Target, large ribosomal subunit protein uL16m: MCSFTLSWLSMLLLDVSIPEKPKLRFVERVPLVPKVKKEPRNLSDIRGPSTEATEFTEGNFAILALGGGYLRWGHFEMIRLTINRSMDPKNMFAIWRVPAPFKPITRKSVGHRMGGGKGAIDHYVTPVKTGRLIVEMGGRCEFEEVRGFLDQVAHKLPFAAKAVSRETLAKMRKDQEERERNNQNPWTFERIATANMLGIRKVLSPYDLTQKGKYWGKFYMPERV

Starting minibinder: GYSPEEREREEMRSLIEFILYILEGMREGARFDVKEDPSEDNERELRAIEEHIAWLRRRYAAL

The two are predicted to dock like this:
């Protein structure tokens, strides 16, 4: 009983320091060292699970990507302005978990009338894969104090996203592991692909094989086990 | 119970239904890719998926 005063609540509240600049920094629209030419486009950079920024670092709350997509500079400004306006910088901080726009996107075909404008760089984006944290927040606050505006931001992203805490993210992962362990479907992706059932391998990419059917393009299908 | 022939048909229906479910998800991904980058490779991929879906649907209807 006596040690309660410094255990759970004390550790969570007293040990959290707020940085000198707690708000989200401005994100540049064009990379400092921009690529002049882009190689042929490959959309694989938004397919499948993220290998980057999937775990919390300094905070306890975040916006989690539930699907893949590209962040344009306008998305960075929407995130920054919304979070900075809504947060309490005395008790909260926010950090970016995505880099500034760096991938050049060329202008799409201008239709059948024009061919001469192809290949010019139109803008820059940041590719995001499923499971990546977009923004991480922390401080002397509870999840319910930030969830509302984090979800507002998440709904405006070009991919499915939601606000999470360390606890809710851990529960989501545990629930997915349980679903996979308890799967009663006799037709697994591995079985179908290994046996080339009904010629499925004709249309599978090497990427589909490594991801065991859980991802189709930028879409994550967690109920598929 | 089912005869051996009926059991085989039901298993094939189940398998085709699951593979169609997979392919329809892949088709949506391939459609996104073509919309974002209309290249020969992306269009060929989409076409191959759509052809396989059509073949499976004909086979399903024949069961």
């Amino acid at each position: 009983m006596c040690s309660f005063t410094l255990s759970w609540l004390s550790m969570l509240l007293l040990d959290v320091s707020i940085p000198e600049k707690p708000k989200l920094r401005f994100v540049e629209r064009v990379p400092l060292v921009p690529k002049v030419k882009k190689e042929p486009r490959n959309l694989s950079d938004i397919r499948g699970p993220s290998t980057e920024a999937t775990e919390f670092t300094e905070g306890n709350f975040a916006i989690l990507a539930l699907g893949g997509g590209y962040l344009r500079w306008g998305h960075f400004e929407m995130i920054r302005l919304t979070i900075n306006r809504s947060m309490d910088p005395k008790n909260m901080f926010a950090i970016w978990r995505v880099p500034a726009p760096f991938k050049p996107i060329t202008r799409k075909s201008v239709g059948h009338r024009m061919g001469g404008g192809k290949g010019a760089i139109d803008h820059y984006v940041t590719p995001v894969k499923t499971g990546r944290l977009i923004v991480e927040m922390g401080g002397r606050c509870e999840f319910e104090e930030v969830r509302g505006f984090l979800d507002q931001v998440a709904h405006k992203l070009p991919f499915a996203a939601k606000a999470v805490s360390r606890e809710t993210l851990a529960k989501m992962r545990k629930d997915q592991e349980e679903r996979e362990r308890n799967n009663q479907n006799p037709w697994t992706f591995e079985r179908i692909a290994t046996a080339n059932m009904l010629g499925i391998r004709k249309v599978l990419s090497p990427y589909d094989l490594t991801q065991k059917g859980k991802y189709w393009g930028k879409f994550y299908m967690p109920e598929r086990v | 119970g089912y005869s051996p022939e009926e059991r085989e048909r039901e298993e094939m229906r189940s398998l085709i239904e699951f593979i169609l479910y997979i392919l329809e998800g892949m088709r949506e991904g391939a459609r996104f890719d073509v919309k974002e980058d209309p290249s020969e490779d992306n269009e060929r991929e989409l076409r191959a998926i759509e052809e396989h879906i059509a073949w499976l649907r004909r086979r399903y209807a024949a069961l």

All structures and binding changes described here were predicted by computation, and none was observed experimentally.

## Mutant 1

Following D to L at position 33 and R to L at position 59, the complex showed essentially unchanged predicted binding. Binder L33 lay against target L43 as the aspartate had, while L59 kept only a marginal hold on target L198. Added hydrophobicity brought no net benefit, and the starting design remained the parent, the best design so far.

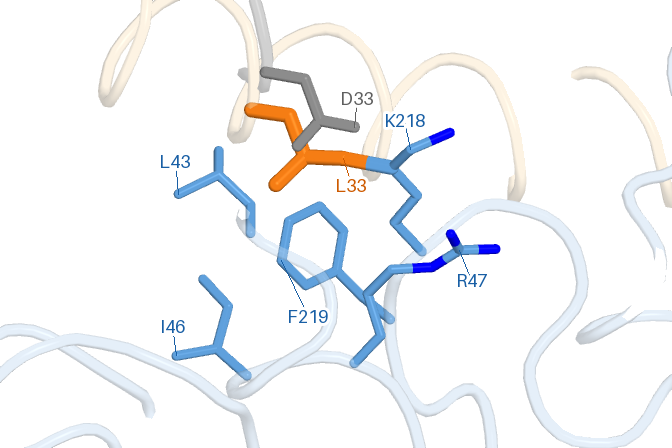
D to L at position 33 near target L43 and I46, with the old side chain gray, the new one orange and target residues blue. These views use one predicted model apiece and draw its polar contacts as dashes; a bond that most other predictions lack is treated as absent in the text.

## Mutant 2

Our model estimated that L to I at position 15 with I to Q at position 22 greatly diminished binding. In the binder's first helix, L15 had nestled among target W187, I192, M197 and L198. Isoleucine, which branches closer to the backbone, lost I192 and L198, and the hydrogen bond from binder S14 to W187 disappeared. Polar Q22 traded target W216 for F189. Both mutations were discarded.

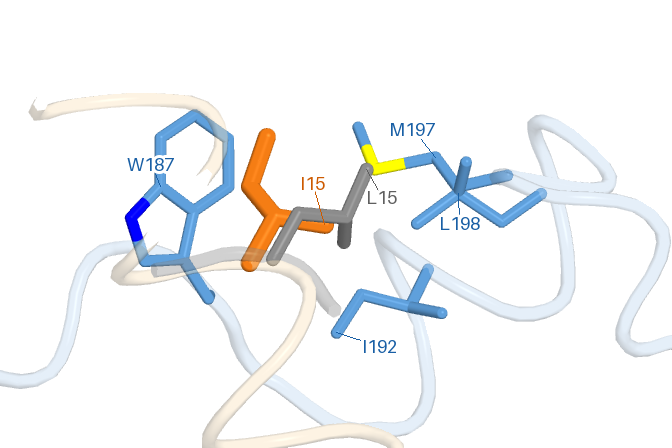
L to I at position 15, with target W187, I192, M197 and L198.

## Mutant 3

The predicted effect of F to L at position 18 and W to F at position 55 was weaker binding. Binder L18 kept target W187 but lost I192, and F55, in the second helix, only grazed target L198. The smaller side chains probably covered less hydrophobic surface without offering anything in return. The parent stood.

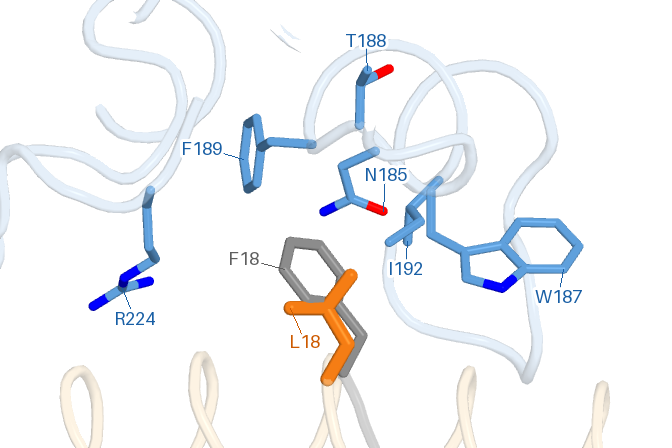
F to L at position 18, near target W187 and I192.

## Mutant 4

After Y to A at position 21 and D to K at position 37, predicted binding was about the same. Binder Y21 had merely brushed target E223, and A21 made a backbone hydrogen bond to target R224. In the binder's loop, D37 had rested against target R41, and K37 hydrogen-bonded to that residue's backbone. Neither original side chain seemed essential, but neither mutation was kept.

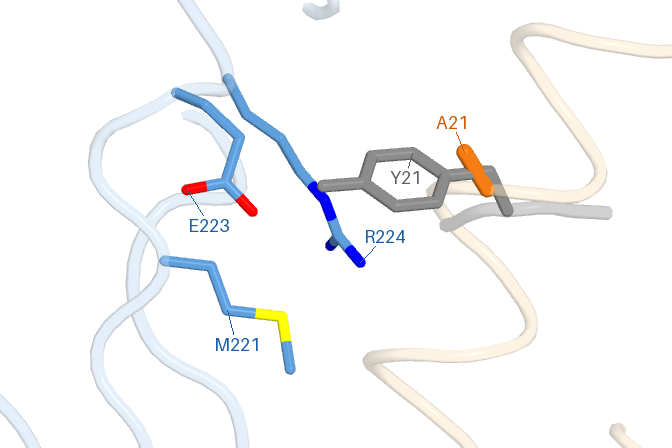
Y to A at position 21, near target E223 and R224.

## Mutant 5

The model estimated that E to W at position 11 with I to W at position 49 sharply reduced binding. Binder E11 had sat at the fringe of target W187, and I49 against target V203. The mutant could not be placed reliably, so crowding by either tryptophan was only a possible explanation. The parent was retained.

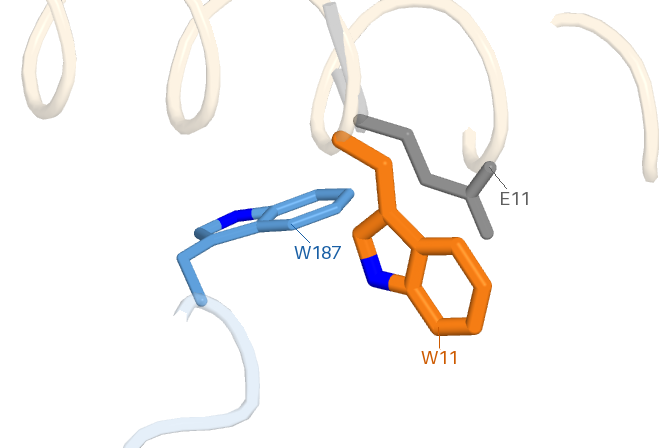
E to W at position 11, laid onto the parent's pose beside target W187.

## Mutant 6

The expected effect of L to W at position 15 and R to E at position 59 was weaker binding. The binder moved, and W15 hydrogen-bonded to the backbone of target W187 and reached F189, I200, W216 and R224, but left M197 and L198. Binder S14 lost its hydrogen bond, and E59 had no stable partner in place of target L198. The large ring may not have fitted the leucine's site, and the pair was dropped.

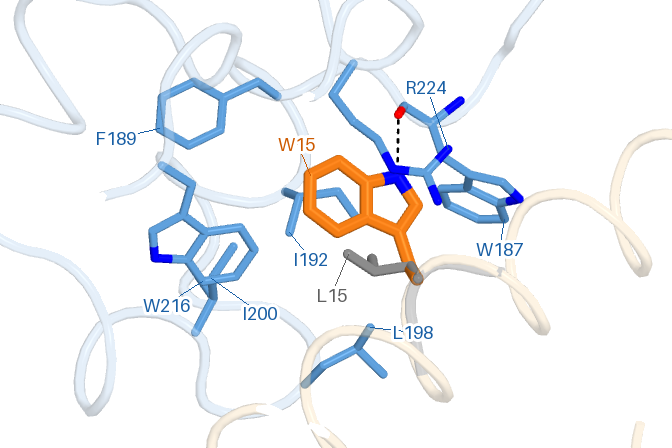
L to W at position 15, with the old binder laid onto the new pose near target W187, F189 and W216.

## Mutant 7

Following I to E at position 22 and D to H at position 33, the complex showed impaired predicted binding. Binder E22 left target W216 for a salt bridge with R224, while H33 kept the contact with target L43. The new charge pair may not have repaid the lost hydrophobic contact, though the histidine's share was unresolved. Neither mutation was kept.

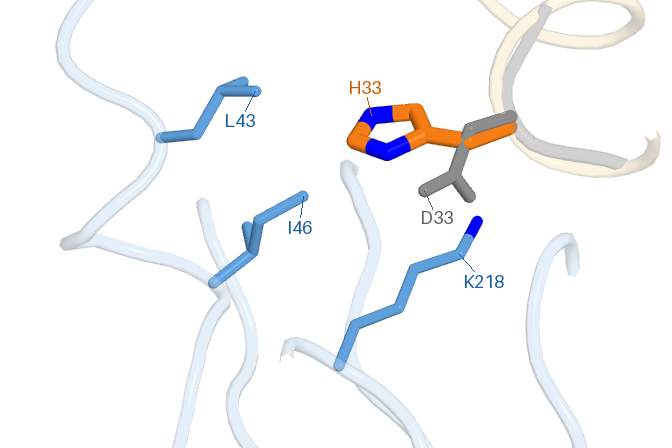
D to H at position 33, with the old binder laid onto the new pose near target L43 and I46.

## Mutant 8

Our model estimated that F to Y at position 18 with Y to E at position 21 left binding about level. Binder Y18 preserved the ring's contacts with target W187 and I192 and also reached R224. Position 21 stayed peripheral, skimming target R224 instead of E223. The parent did not change.

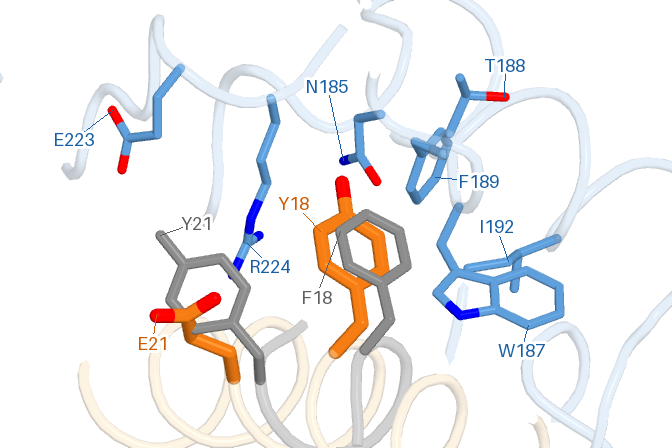
F to Y at position 18 and Y to E at position 21, near target W187, I192, E223 and R224.

## Mutant 9

With D to F at position 33 and D to E at position 37, binding was predicted to be neither stronger nor weaker. Binder F33 added target R47 to the existing L43 contact, and E37 stayed against target R41. Elsewhere, binder Y21 gained target M221 while I49 lost target V203. Position 33 again appeared tolerant, and the parent stayed.

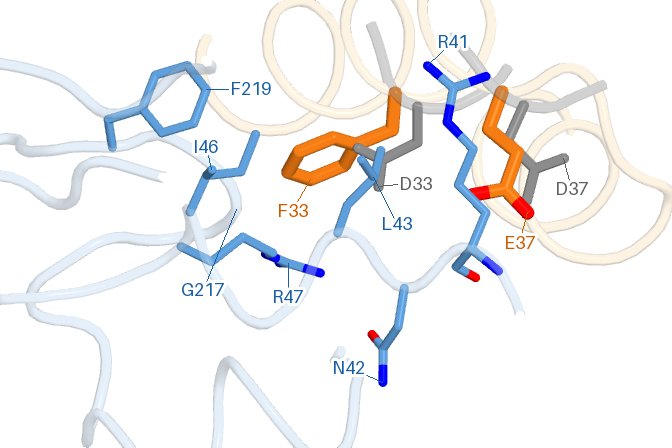
D to F at position 33 and D to E at position 37, near target R41, L43 and R47.

## Mutant 10

After F to R at position 32 and H to K at position 52, predicted binding was poorer. Binder F32 had lain against target I46 and K218, whereas R32 only skirted P158, F159 and A160. Binder K52 kept the hydrogen bond to the backbone of target L198 and added another to G199, but both it and binder I49 lost target V203. Reduced nonpolar contact plausibly outweighed that gain, and the mutant was set aside.

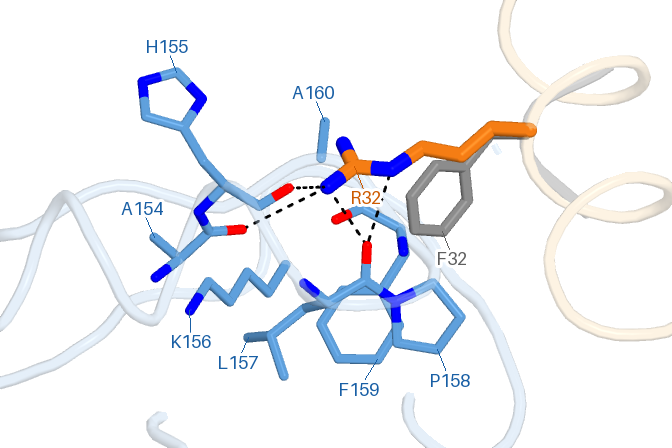
F to R at position 32, with the old binder laid onto the new pose near target P158, F159 and A160.

## Mutant 11

The model estimated that F to D at position 18 with R to K at position 59 boosted binding. Binder D18 gave up target I192 but stayed against W187, hydrogen-bonded to N185 and formed a salt bridge with R224. Binder K59 met target L198 as the arginine had. A short carboxylate probably suited this polar rim of the hydrophobic patch, although neither mutation was tested alone. This mutant became the parent.

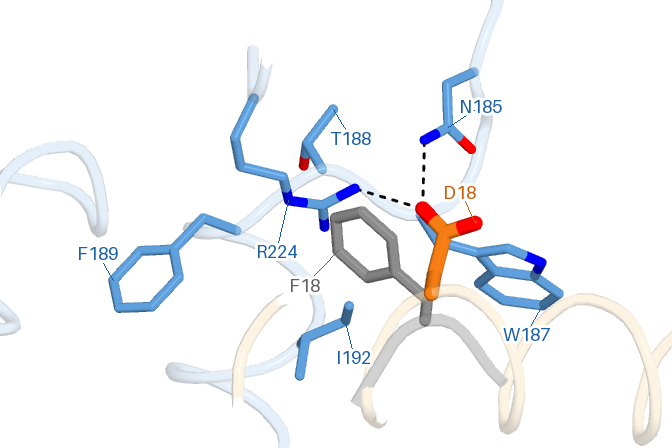
F to D at position 18, with target N185, W187 and R224.

## Mutant 12

The computed effect of L to F at position 15 and D to E at position 18 was much weaker binding. No dependable binding mode emerged. Phenylalanine may have overfilled the leucine's site between target W187 and L198, or the longer acid may have been misaligned with target N185 and R224. Mutant 11 remained the parent.

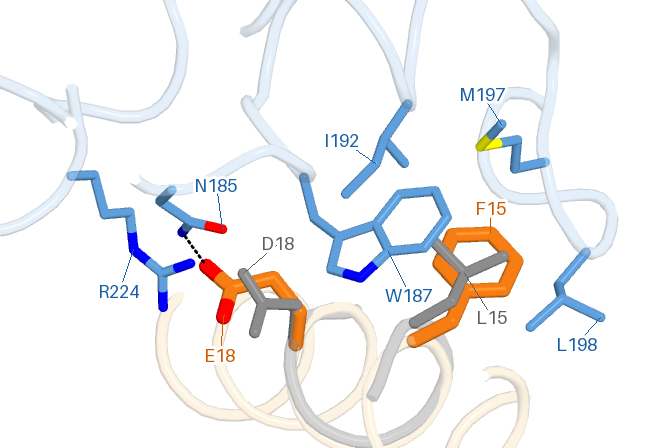
L to F at position 15 and D to E at position 18, near target N185, W187, L198 and R224.

## Mutant 13

Following I to L at position 16 and E to Q at position 36, the complex was predicted to bind less well. Binder L16 made fuller contact with target L198, but the binder settled differently. E36 had touched target L43 and held R41 through a salt bridge and a backbone hydrogen bond, whereas neutral Q36 only grazed target P158. Binder Y21 and E28 also lost target R224 and F219, respectively. Removing the charge may have loosened this end, and the pair was discarded.

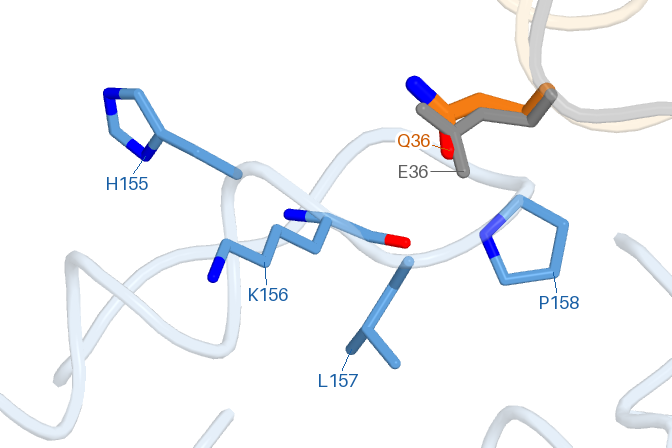
E to Q at position 36, with the old binder laid onto the new pose near target P158.

## Mutant 14

Our model estimated that L to F at position 15 with L to N at position 23 severely diminished binding. The binder's placement was again uncertain. Besides enlarging residue 15, this mutant put a polar amide where binder L23 had met hydrophobic target I200. Either could have done harm, and the parent was kept.

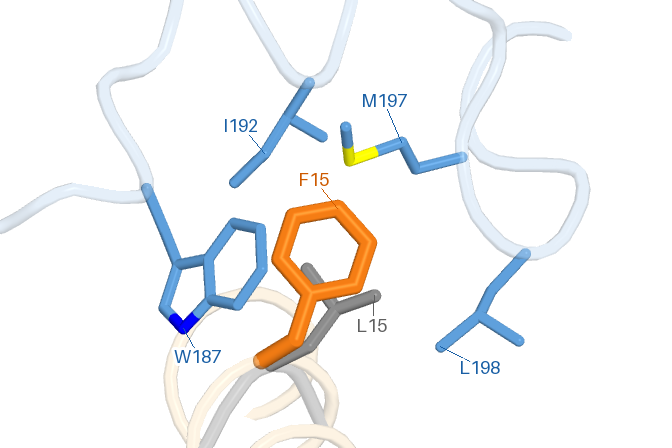
L to F at position 15, laid onto the parent's pose among target W187, I192, M197 and L198.

## Mutant 15

The expected effect of L to F at position 15 and F to L at position 32 was far weaker binding. The second mutation removed the ring beside target I46 and K218, but no trustworthy structure showed the consequence. Phenylalanine at 15 had now accompanied the same collapse with three different partners, making it the likeliest cause. The parent stood.

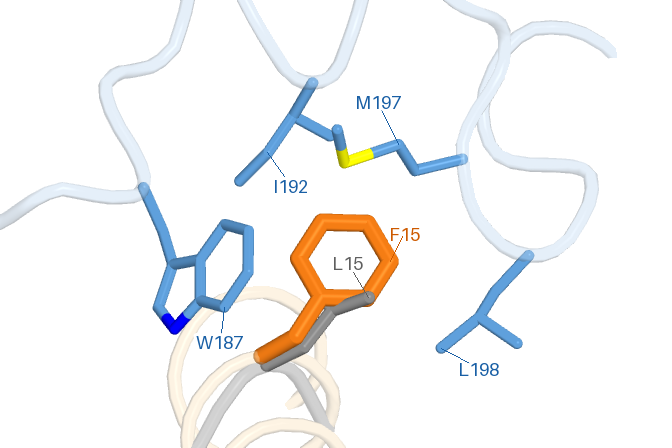
L to F at position 15, overlaid on the parent's pose near target W187 and L198.

## Mutant 16

After L to I at position 15 and I to L at position 19, predicted binding was greatly impaired. As in mutant 2, binder I15 lost target I192 and L198, and S14 lost its hydrogen bond to W187. Binder D18 also slipped off W187, while L19 exchanged target M197 for I200. The repeated pattern suggested that shape mattered at position 15, beyond hydrophobicity alone. Neither mutation was kept.

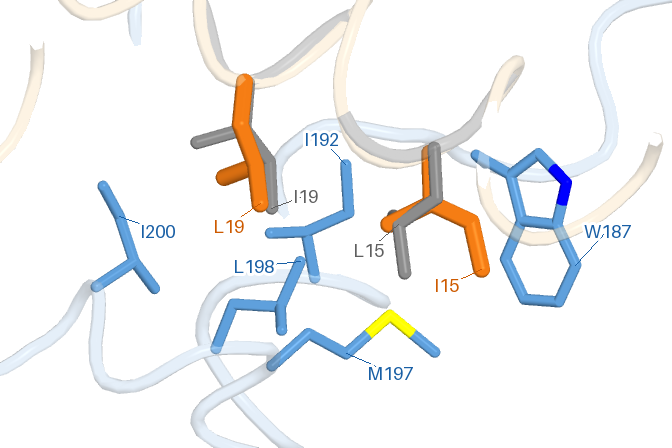
L to I at position 15 and I to L at position 19, with target W187, I192, M197, L198 and I200.

## Mutant 17

The model estimated that E to R at position 28 with F to Y at position 32 strengthened binding. Binder R28 lay against target F219 as the glutamate had, and Y32 kept target I46 and K218, so the contacts did not explain the gain. Arginine can interact favorably with an aromatic ring, and tyrosine adds a hydroxyl, but neither effect was established here. This mutant became the parent.

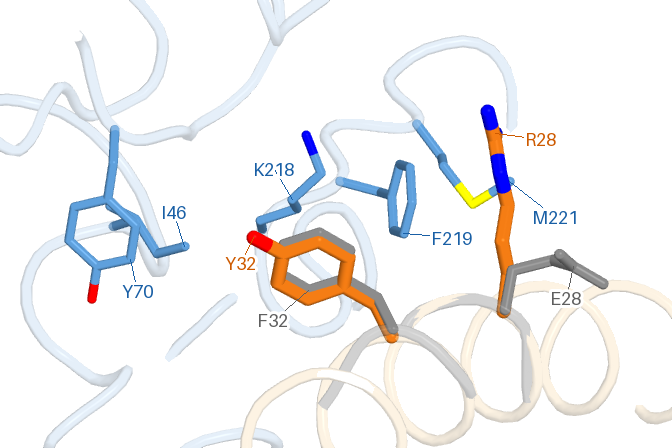
E to R at position 28 and F to Y at position 32, near target I46, K218 and F219.

## Mutant 18

The predicted effect of D to L at position 18 and E to W at position 36 was much weaker binding. Binder L18 retained target W187 but lost the hydrogen bond to N185 and the salt bridge with R224. Binder W36 left target R41 and L43 for Y70 and R72. Losing polar anchors at two distant sites probably explained the decline, and both mutations were dropped.

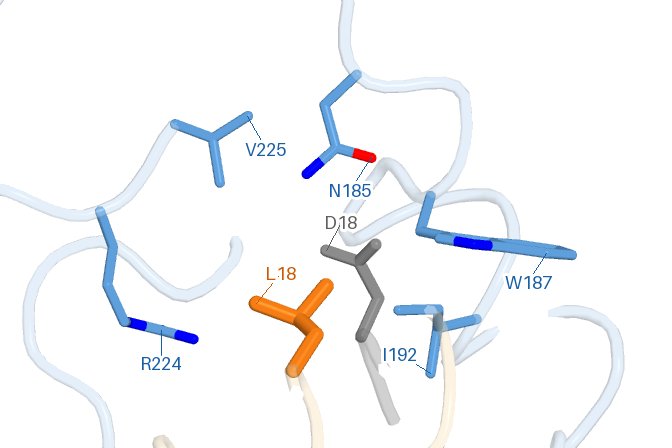
D to L at position 18, with target N185, W187 and R224.

## What the predictions favored

Mutant 17 was the best design overall, with a confidently modelled interface and far better predicted binding than the start. It carried F to D at position 18, E to R at position 28, F to Y at position 32 and R to K at position 59.

Final sequence: GYSPEEREREEMRSLIEDILYILEGMRRGARYDVKEDPSEDNERELRAIEEHIAWLRRKYAAL

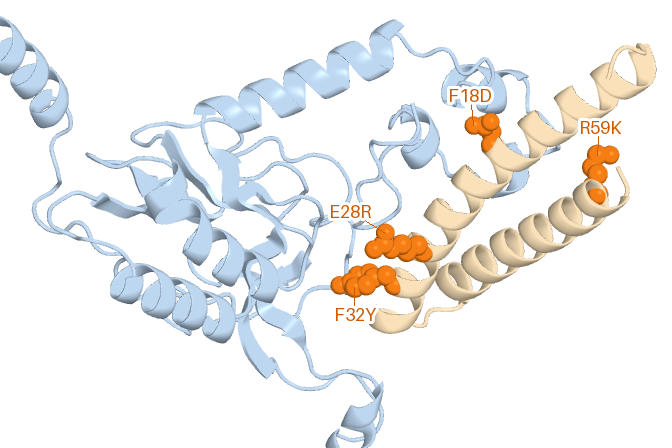
The final complex, with the target pale blue, the binder pale orange and side chains that differ from the start as orange spheres.

The predictions favored a closely fitted hydrophobic center. Binder L15 and I19 covered target I192, M197 and L198, while L15 and S14 engaged W187. Binder I22, L23 and M26 extended this surface over target F189, W216, I200, V203 and L204. From the second helix, I49 met target V203, H52 hydrogen-bonded to the backbone of target L198, and W55, L56 and K59 gathered around that same residue.

Around this center, the predictions favored aspartate at binder position 18, facing target N185 and R224, and glutamate at 36, beside target R41. They also favored an aromatic ring at 32 against target I46 and K218, best as tyrosine paired with arginine at 28 against target F219. Binder positions 21, 33 and 37 accepted varied side chains with little predicted change.

The clearest thing to avoid was replacing binder L15, since every mutant with I, F or W there had weaker predicted binding. Polar residues at 22 or 23, leucine at 18, loss of the ring at 32 or the acid at 36, and tryptophans at 11 and 49 together also accompanied predicted losses, though all were tested in pairs, which left individual blame uncertain.